Q: What is the target, and where does the binder sit on it?

A: It is a glutaredoxin family protein from Micrococcaceae. The binder, a nanobody, covers a patch of strands, a neighboring helix and nearby loops. Every structure here is modeled, so each effect on binding is a prediction, not a measurement.

Q: The target sequence is: MTASVLEAPANTSAGSDFTLEIYSKPACVQCGAAHRKARKNGIVFVDARLHEDNELNQEAVRELGISLGVASAPLCIIRAADGTITDSWGGFNPGKMDEWADRLPMTPEAAAKKAAEIAAASTELLAA

The starting binder is: EVQLVESGGGLVQAGGSLRLSCVASGIILNPFSVAWYRQPPGNERDWVATIFVDTTYYADSVKGRFTVSRDNAKNTLYLQMNSLEPEDTATYYCWDSLKNIWGQGTLVTVSS

Modelled complex:
């Protein structure tokens, strides 16, 4: 789904709250790029590294990707707060990340930085 | 084998508190994909709360009264339920959204 944000399924008042899951695997360049982009933007995400010792998790993620039509790592999933999947993509896709960024939780560090930037912009406006 | 086991349910008076636990075995509970649902007698399961990394989400009916939290060292998810009302009576379930695995549930009964 690449459309603008709409309310999640009707049975939840948390339909405007979303989460990002990034299912990565070892030695994956696009996974690294996705992580760096998310961290740069202060996006809270699940770093769901596929553990070599947990075949059940690896298989579940592979089957989930097949059902979503995603063929490349990382598998990226946007869920509503109740756990339903709202969007998905594969590989490094900064456009998708940018599309969702304002609707995803921020890290505390990013929230503080944004607050400082807003304060600085307000000071600049007053001084001009 | 992946297994979610809820505990801590019981009978409590309205206005009281309970703390539910969900212990995972067979996987490490990552910060993602663990939620509380409840099923009132004779009804469908309703979403209650989710913890995603350090961010928490709540259904409107429980917001301000329930707190979801996590202890990584114990591989355990918690639901602290305060100011309980008779309408909170339900079997409470833990859910792993990646594997679509539910626990067996723990019954909470709130009497007036």
């Amino acid at each position: 789904m690449t459309a603008s944000v709409l309310e999640a399924p009707a049975n939840t008042s948390a339909g405007s709250d979303f989460t990002l899951e990034i299912y990565s695997k070892p030695a994956c360049v696009q996974c690294g790029a996705a992580h760096r982009k998310a961290r740069k933007n202060g996006i809270v995400f699940v770093d769901a590294r596929l553990h070599e010792d947990n075949e059940l998790n690896q298989e579940a993620v592979r089957e989930l990707g097949i059902s979503l039509g995603v063929a490349s790592a990382p598998l990226c999933i946007i869920r509503a707060a109740d756990g339903t999947i709202t969007d998905s993509w594969g590989g490094f896709n900064p456009g998708k990340m940018d599309e969702w960024a304002d609707r995803l939780p921020m890290t505390p560090e990013a929230a503080a930085k944004k607050a400082a930037e807003i304060a600085a912009a307000s000071t600049e406006l007053l001084a001009a | 084998e992946v297994q979610l086991v809820e505990s801590g349910g019981g009978l409590v008076q309205a206005g009281g508190s309970l703390r539910l636990s969900c212990v995972a075995s067979g996987i490490i509970l990552n910060p993602f994909s663990v939620a509380w649902y409840r099923q009132p007698p004779g009804n469908e399961r309703d979403w209650v709360a989710t913890i995603f990394v350090d961010t928490t989400y709540y259904a409107d009916s429980v917001k301000g009264r329930f707190t979801v939290s996590r202890d990584n060292a114990k591989n355990t998810l918690y639901l602290q339920m305060n100011s309980l009302e008779p309408e909170d009576t339900a079997t409470y379930y833990c859910w792993d959204s990646l594997k679509n695995i539910w626990g067996q549930g723990t019954l909470v009964t709130v009497s007036s």

How are the trials set up?

A: Each edits the binder and is compared with the baseline, the best design so far. Numbering is sequential along each chain, not an antibody scheme.

Q: Does L98Q cost us anything in binding to the target?

A: Yes, a large loss is predicted. The binder's L98, in CDR3, rests against the target's Y23, A60 and V61, a hydrophobic patch between strand and helix. The variant cannot be placed reliably, plausibly because a polar amide suits that patch poorly. The baseline keeps leucine.

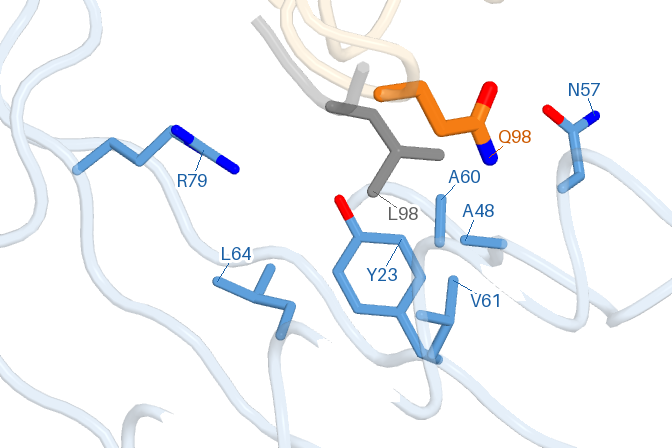
L98Q near the target's Y23, A60 and V61, with the old side chain gray, the new one orange and target residues blue. Here and below, any dashes link polar atoms that lie close in one sampled model; the discussion ignores those that don't recur across predictions.

Q: I'm deciding whether to order Y57R. Does it bind better or worse than the baseline?

A: Neither; the prediction is about the same. In CDR2, tyrosine touches the target's D17, T19 and A81, while arginine keeps only D17 and A81. The binder shifts, gaining a salt bridge from its K99 to the target's E63 but losing that lysine's hydrogen bond to N57, among other exchanges. These may cancel out, and the edit is not kept.

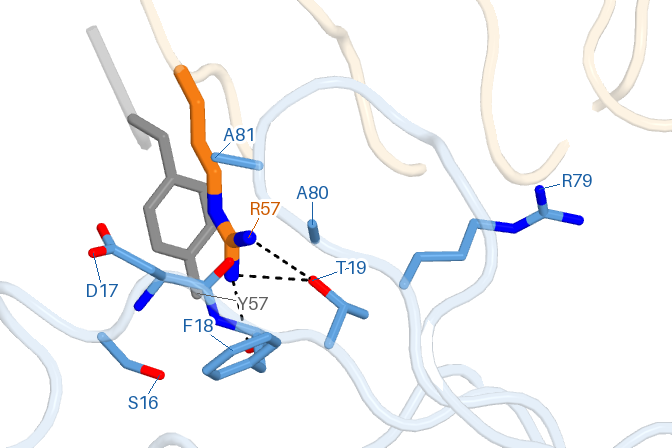
Y57R beside the target's D17, T19 and A81.

Q: Do F32K and S97D together hurt binding?

A: Yes, badly, by prediction. F32 in CDR1 lies against the target's Y23 and V46, and S97 in CDR3 grazes its R79. The variant has no dependable pose. Putting a charge in place of a packed ring is a plausible cause, but the edits cannot be separated, and both are dropped.

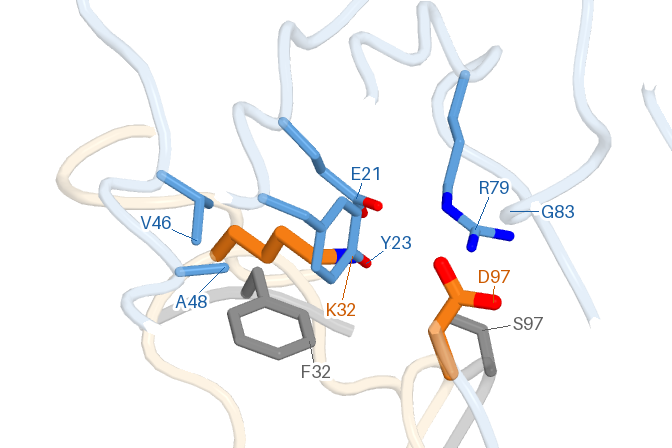
F32K and S97D with the target's Y23, V46 and R79.

Q: If the baseline acquires F52Y and T55Q, which way would binding move?

A: Downward, most likely. Both are in CDR2, where F52 spreads across the target's T19, L20, E21 and V44 through V46, while T55 only brushes its P105. The new pose is uncertain. An added hydroxyl may disturb the ring's broad contact, though T55Q could contribute. Neither is kept.

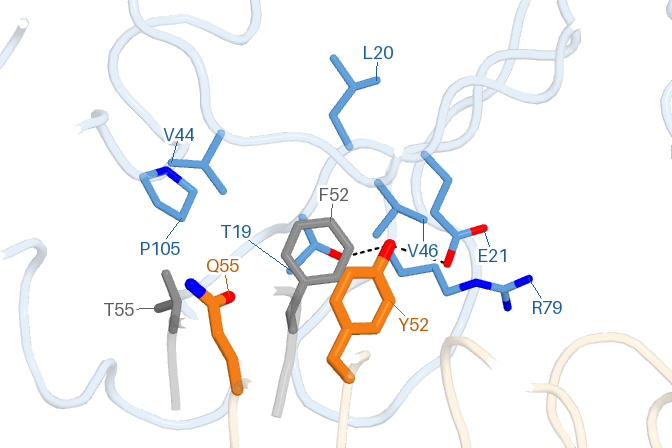
F52Y and T55Q with the target's T19, E21, V46 and P105.

Q: After T50A and L98S, does the binder hold the target more or less avidly?

A: Far less avidly, the prediction suggests. Alanine lacks the hydroxyl of T50, in CDR2, which hydrogen-bonds to the backbone of the target's A81. Serine removes leucine's bulk from the target's Y23, A60 and V61. No convincing pose emerges, and either loss could be responsible. The baseline stands.

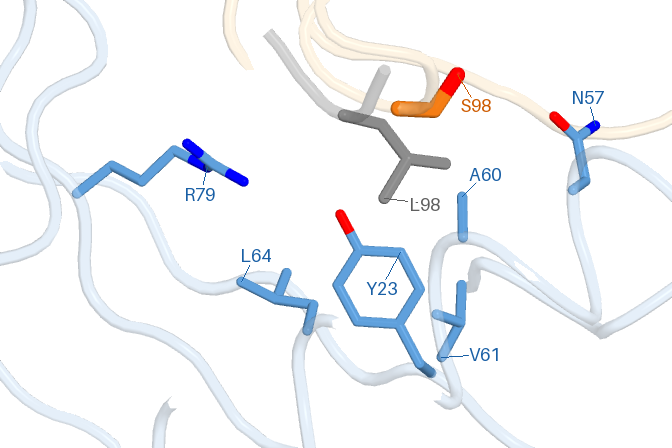
L98S facing the target's Y23, A60 and V61.

Q: In what direction, if any, would G26L with Y57R move binding?

A: Upward, as modeled, and the pair enters the baseline. The binder shifts, and R57 hydrogen-bonds to the backbone of the target's S16 while still touching A81. In CDR1, G26 skims the target's N54, and L26 skims its L56 instead. Since Y57R alone was neutral, G26L seems to matter, by itself or in combination, though so faint a contact hardly explains why.

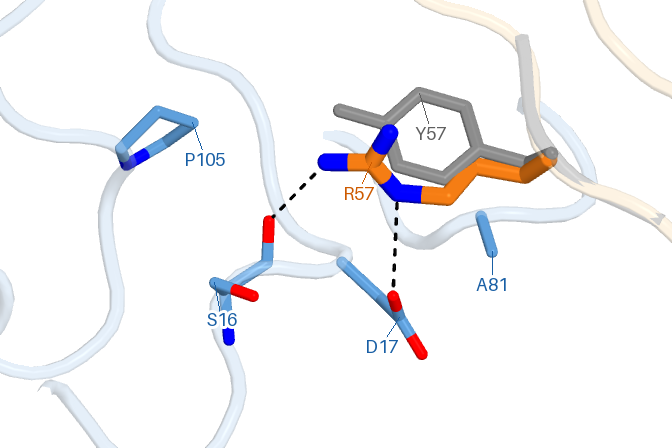
Y57R near the target's S16, D17 and A81.

Q: Does S97P cost us any binding?

A: No, a gain is predicted, and it is carried forward. Serine only grazes the target's R79 and G83, whereas proline packs against R79. As the pose adjusts, the binder's S33 gains a hydrogen bond to the target's E21, and its F52 reaches A81. Proline may both stiffen CDR3 and offer a nonpolar surface to the arginine.

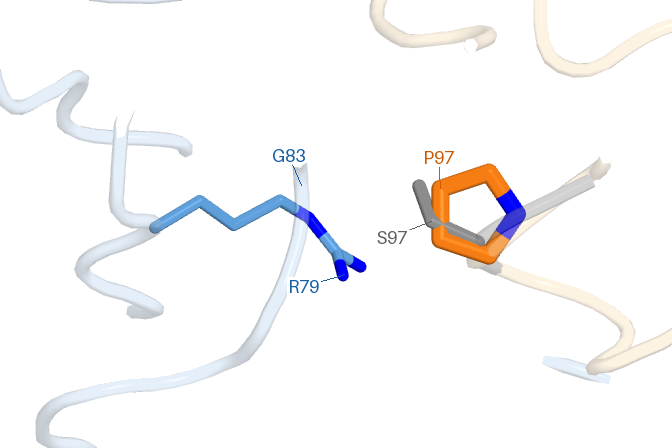
S97P beside the target's R79 and G83.

Q: Suppose I order S33Y with P97S. Is that better or worse than the baseline?

A: Much worse, by prediction, so both are dropped. The edits replace the CDR1 serine bonded to the target's E21 and the proline against its R79, leaving no reliable pose. Earlier designs dock with serine at 97, so suspicion falls mainly on tyrosine, which is probably too bulky at 33.

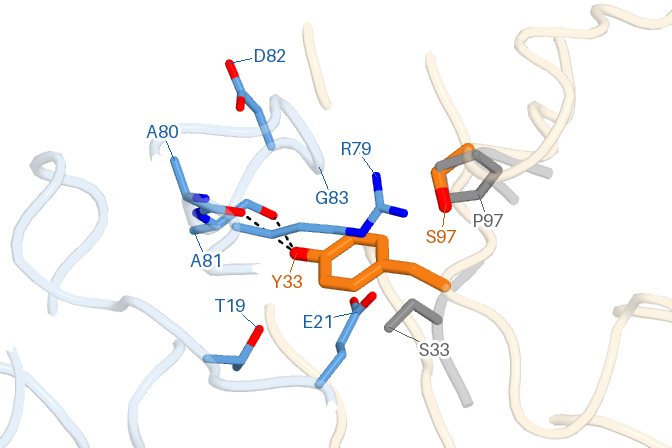
S33Y and P97S with the target's E21 and R79.

Q: Do F32Y and P97K hurt binding?

A: Yes, a steep drop is predicted. The binder's F32 now lies on the target's V46 and A48, where a hydroxyl may be unwelcome, and lysine at 97 would put a positive charge near the target's R79. With two edits and no trustworthy pose, the cause stays open. Neither is kept.

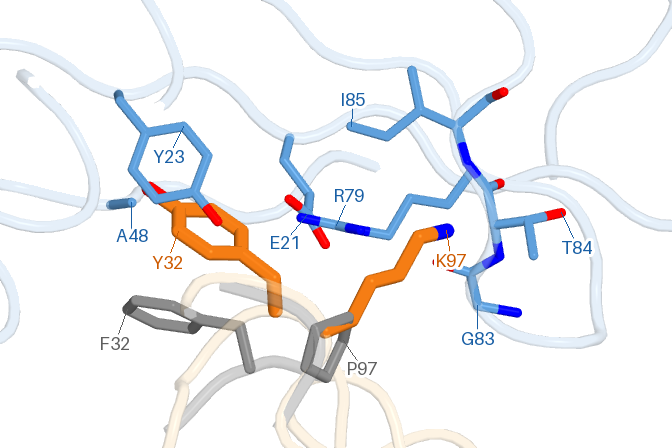
F32Y and P97K with the target's Y23, A48 and R79.

Q: If the baseline takes on S33T and V53G, where would binding go?

A: Upward, most likely, and both are adopted. Threonine keeps the hydrogen bond to the target's E21 and adds a methyl group. Glycine, in CDR2, gives up most of valine's contact with the target's V46. The pose shifts, and the binder's I27 and W95 lose contact with the target's L56 and T84, respectively. The contacts don't explain the gain, and neither edit can take the credit alone.

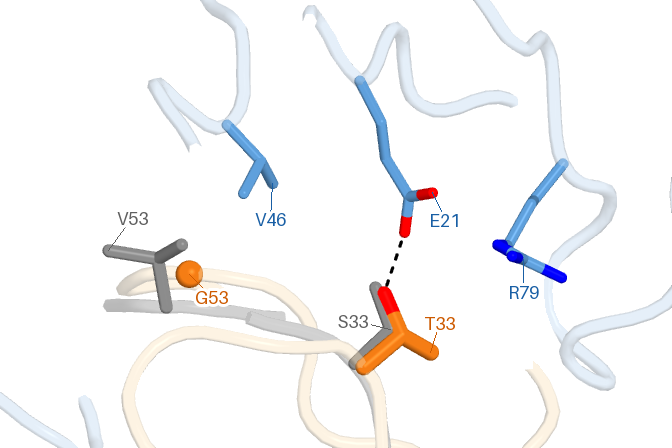
S33T and V53G near the target's E21 and V46.

Q: After F52Y alone, is binding more or less avid?

A: Less avid, in the prediction, so phenylalanine stays. It touches the target's T19 and A81, while tyrosine keeps only T19. The pose shifts, and the binder's W95 regains the target's T84, evidently without compensating. The hydroxyl seems to keep the ring from settling against A81.

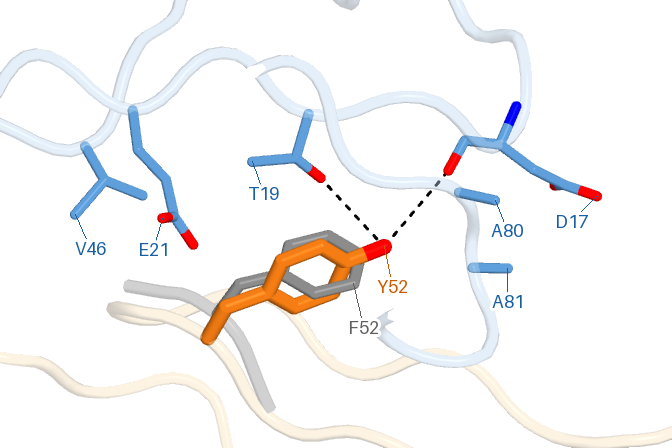
F52Y beside the target's T19 and A81.

Q: In what direction, if any, would G53T and R57I move binding?

A: Sharply downward, as modeled, and the baseline is unchanged. Threonine skims the target's V46 just as glycine does, and isoleucine touches its A81 as arginine does. But the pose shifts, and the binder's F52 loses A81, though its I28 reaches the target's N54. Two branched side chains may constrain CDR2, or the charge near the target's D17 may be missed.

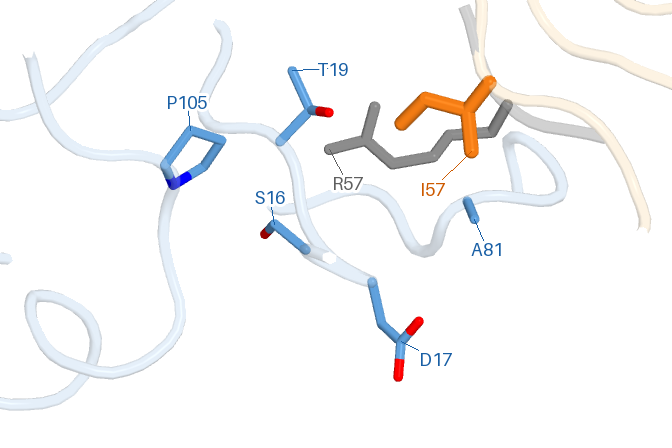
R57I near the target's S16, D17 and A81.

Q: Do I27D and P31L cost us anything?

A: No, binding is predicted to improve, and both join the baseline. In CDR1, I27 only brushes the target's L56, and neither D27 nor either residue at 31 makes lasting contact. The binder shifts, and its F52 gains the target's G83. The benefit is presumably indirect, perhaps through loop shape, and cannot be assigned to one edit.

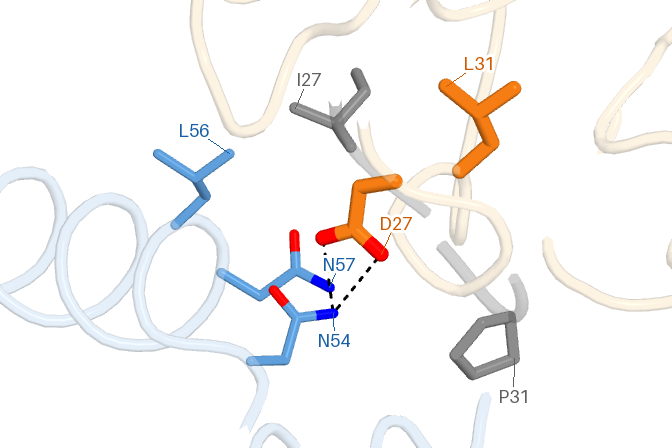
I27D and P31L with the target's N54, L56 and N57.

Q: Would an order of F52I get me better or worse binding than the baseline?

A: Far worse, by prediction. Phenylalanine spans the target's T19, R79, A81 and G83. Isoleucine keeps T19 and R79 but trades the other two for E21 and V46, and the binder's T33 loses its hydrogen bond to E21. New contacts, including a hydrogen bond from the binder's N30 to the target's D53, don't make up for it. A branched chain seems a poor substitute for the flat ring, which stays.

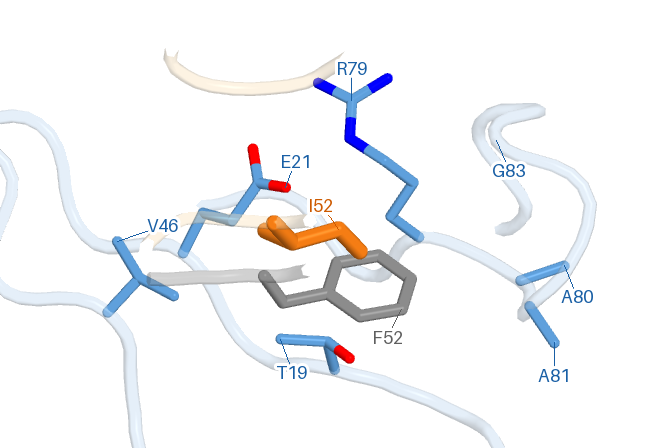
F52I among the target's T19, E21, R79, A81 and G83.

Q: Do F52M and L98F hurt binding?

A: Yes, heavily in the prediction, and both are dropped. Methionine holds the target's T19 and R79 but misses A81 and G83. Phenylalanine at 98 keeps the target's Y23 and V61 and swaps A60 for L64, while the binder's R57 loses the target's D17. Both edits preserve hydrophobicity, so shape probably matters, though their separate effects are unknown.

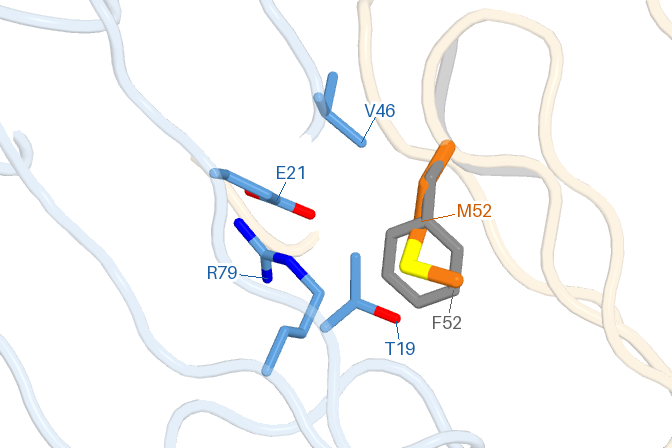
F52M near the target's T19, E21 and R79.

Q: If the baseline acquires T33I and P97G, which way would binding move?

A: Far downward, most likely, so neither is kept. Isoleucine touches the target's E21 and R79 but cannot supply threonine's hydrogen bond. Glycine replaces proline's packing on R79 with a backbone hydrogen bond. The pose shifts, and the binder's Y37 loses the target's P9. A carboxylate left without its partner, a looser CDR3, or both could explain the drop.

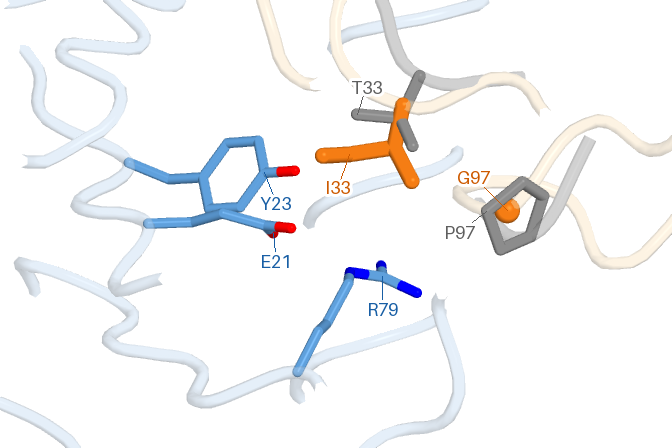
T33I and P97G with the target's E21 and R79.

Q: Which design comes out best overall?

A: The one carrying G26L, I27D, P31L, S33T, V53G, Y57R and S97P. It is predicted to bind far better than the start, with a confidently modeled interface.

Its sequence is: EVQLVESGGGLVQAGGSLRLSCVASLDILNLFTVAWYRQPPGNERDWVATIFGDTTRYADSVKGRFTVSRDNAKNTLYLQMNSLEPEDTATYYCWDPLKNIWGQGTLVTVSS

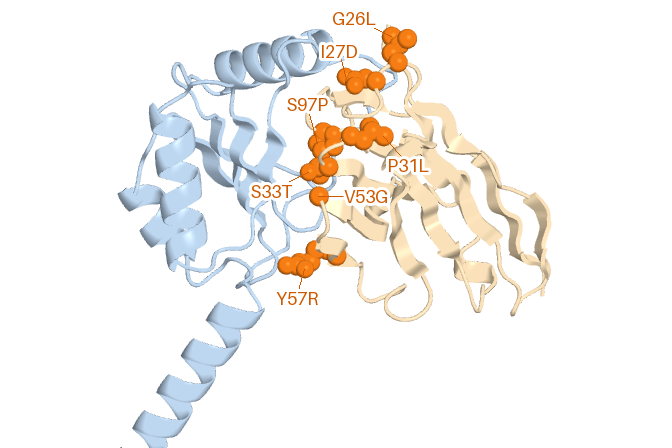
The final complex, with the target pale blue, the binder pale orange and side chains that differ from the start as orange spheres.

Q: What does this target want from a binder?

A: The predictions favor phenylalanine at binder position 52, spanning the target's T19, R79, A81 and G83, and leucine at 98, against its Y23, A60 and V61. They favor proline at 97 against the target's R79, and a small hydroxyl side chain at 33 for its E21.

With less certainty, they favor keeping the binder's F32 on the target's Y23, A48 and L50, and its R57, which ends up in a salt bridge with D17. The binder's Y37 and T50 hydrogen-bond to the target's backbone at D82 and A81, respectively, and its K99 to the target's N57, though none is tested alone. Edits with little direct contact, in CDR1 and at 53, also accompany predicted gains.

The clearest things to avoid are tyrosine or isoleucine at 52 and glutamine at 98. Paired edits also caution against bulk or a missing hydroxyl at 33, polar additions at 32, and charge or glycine at 97.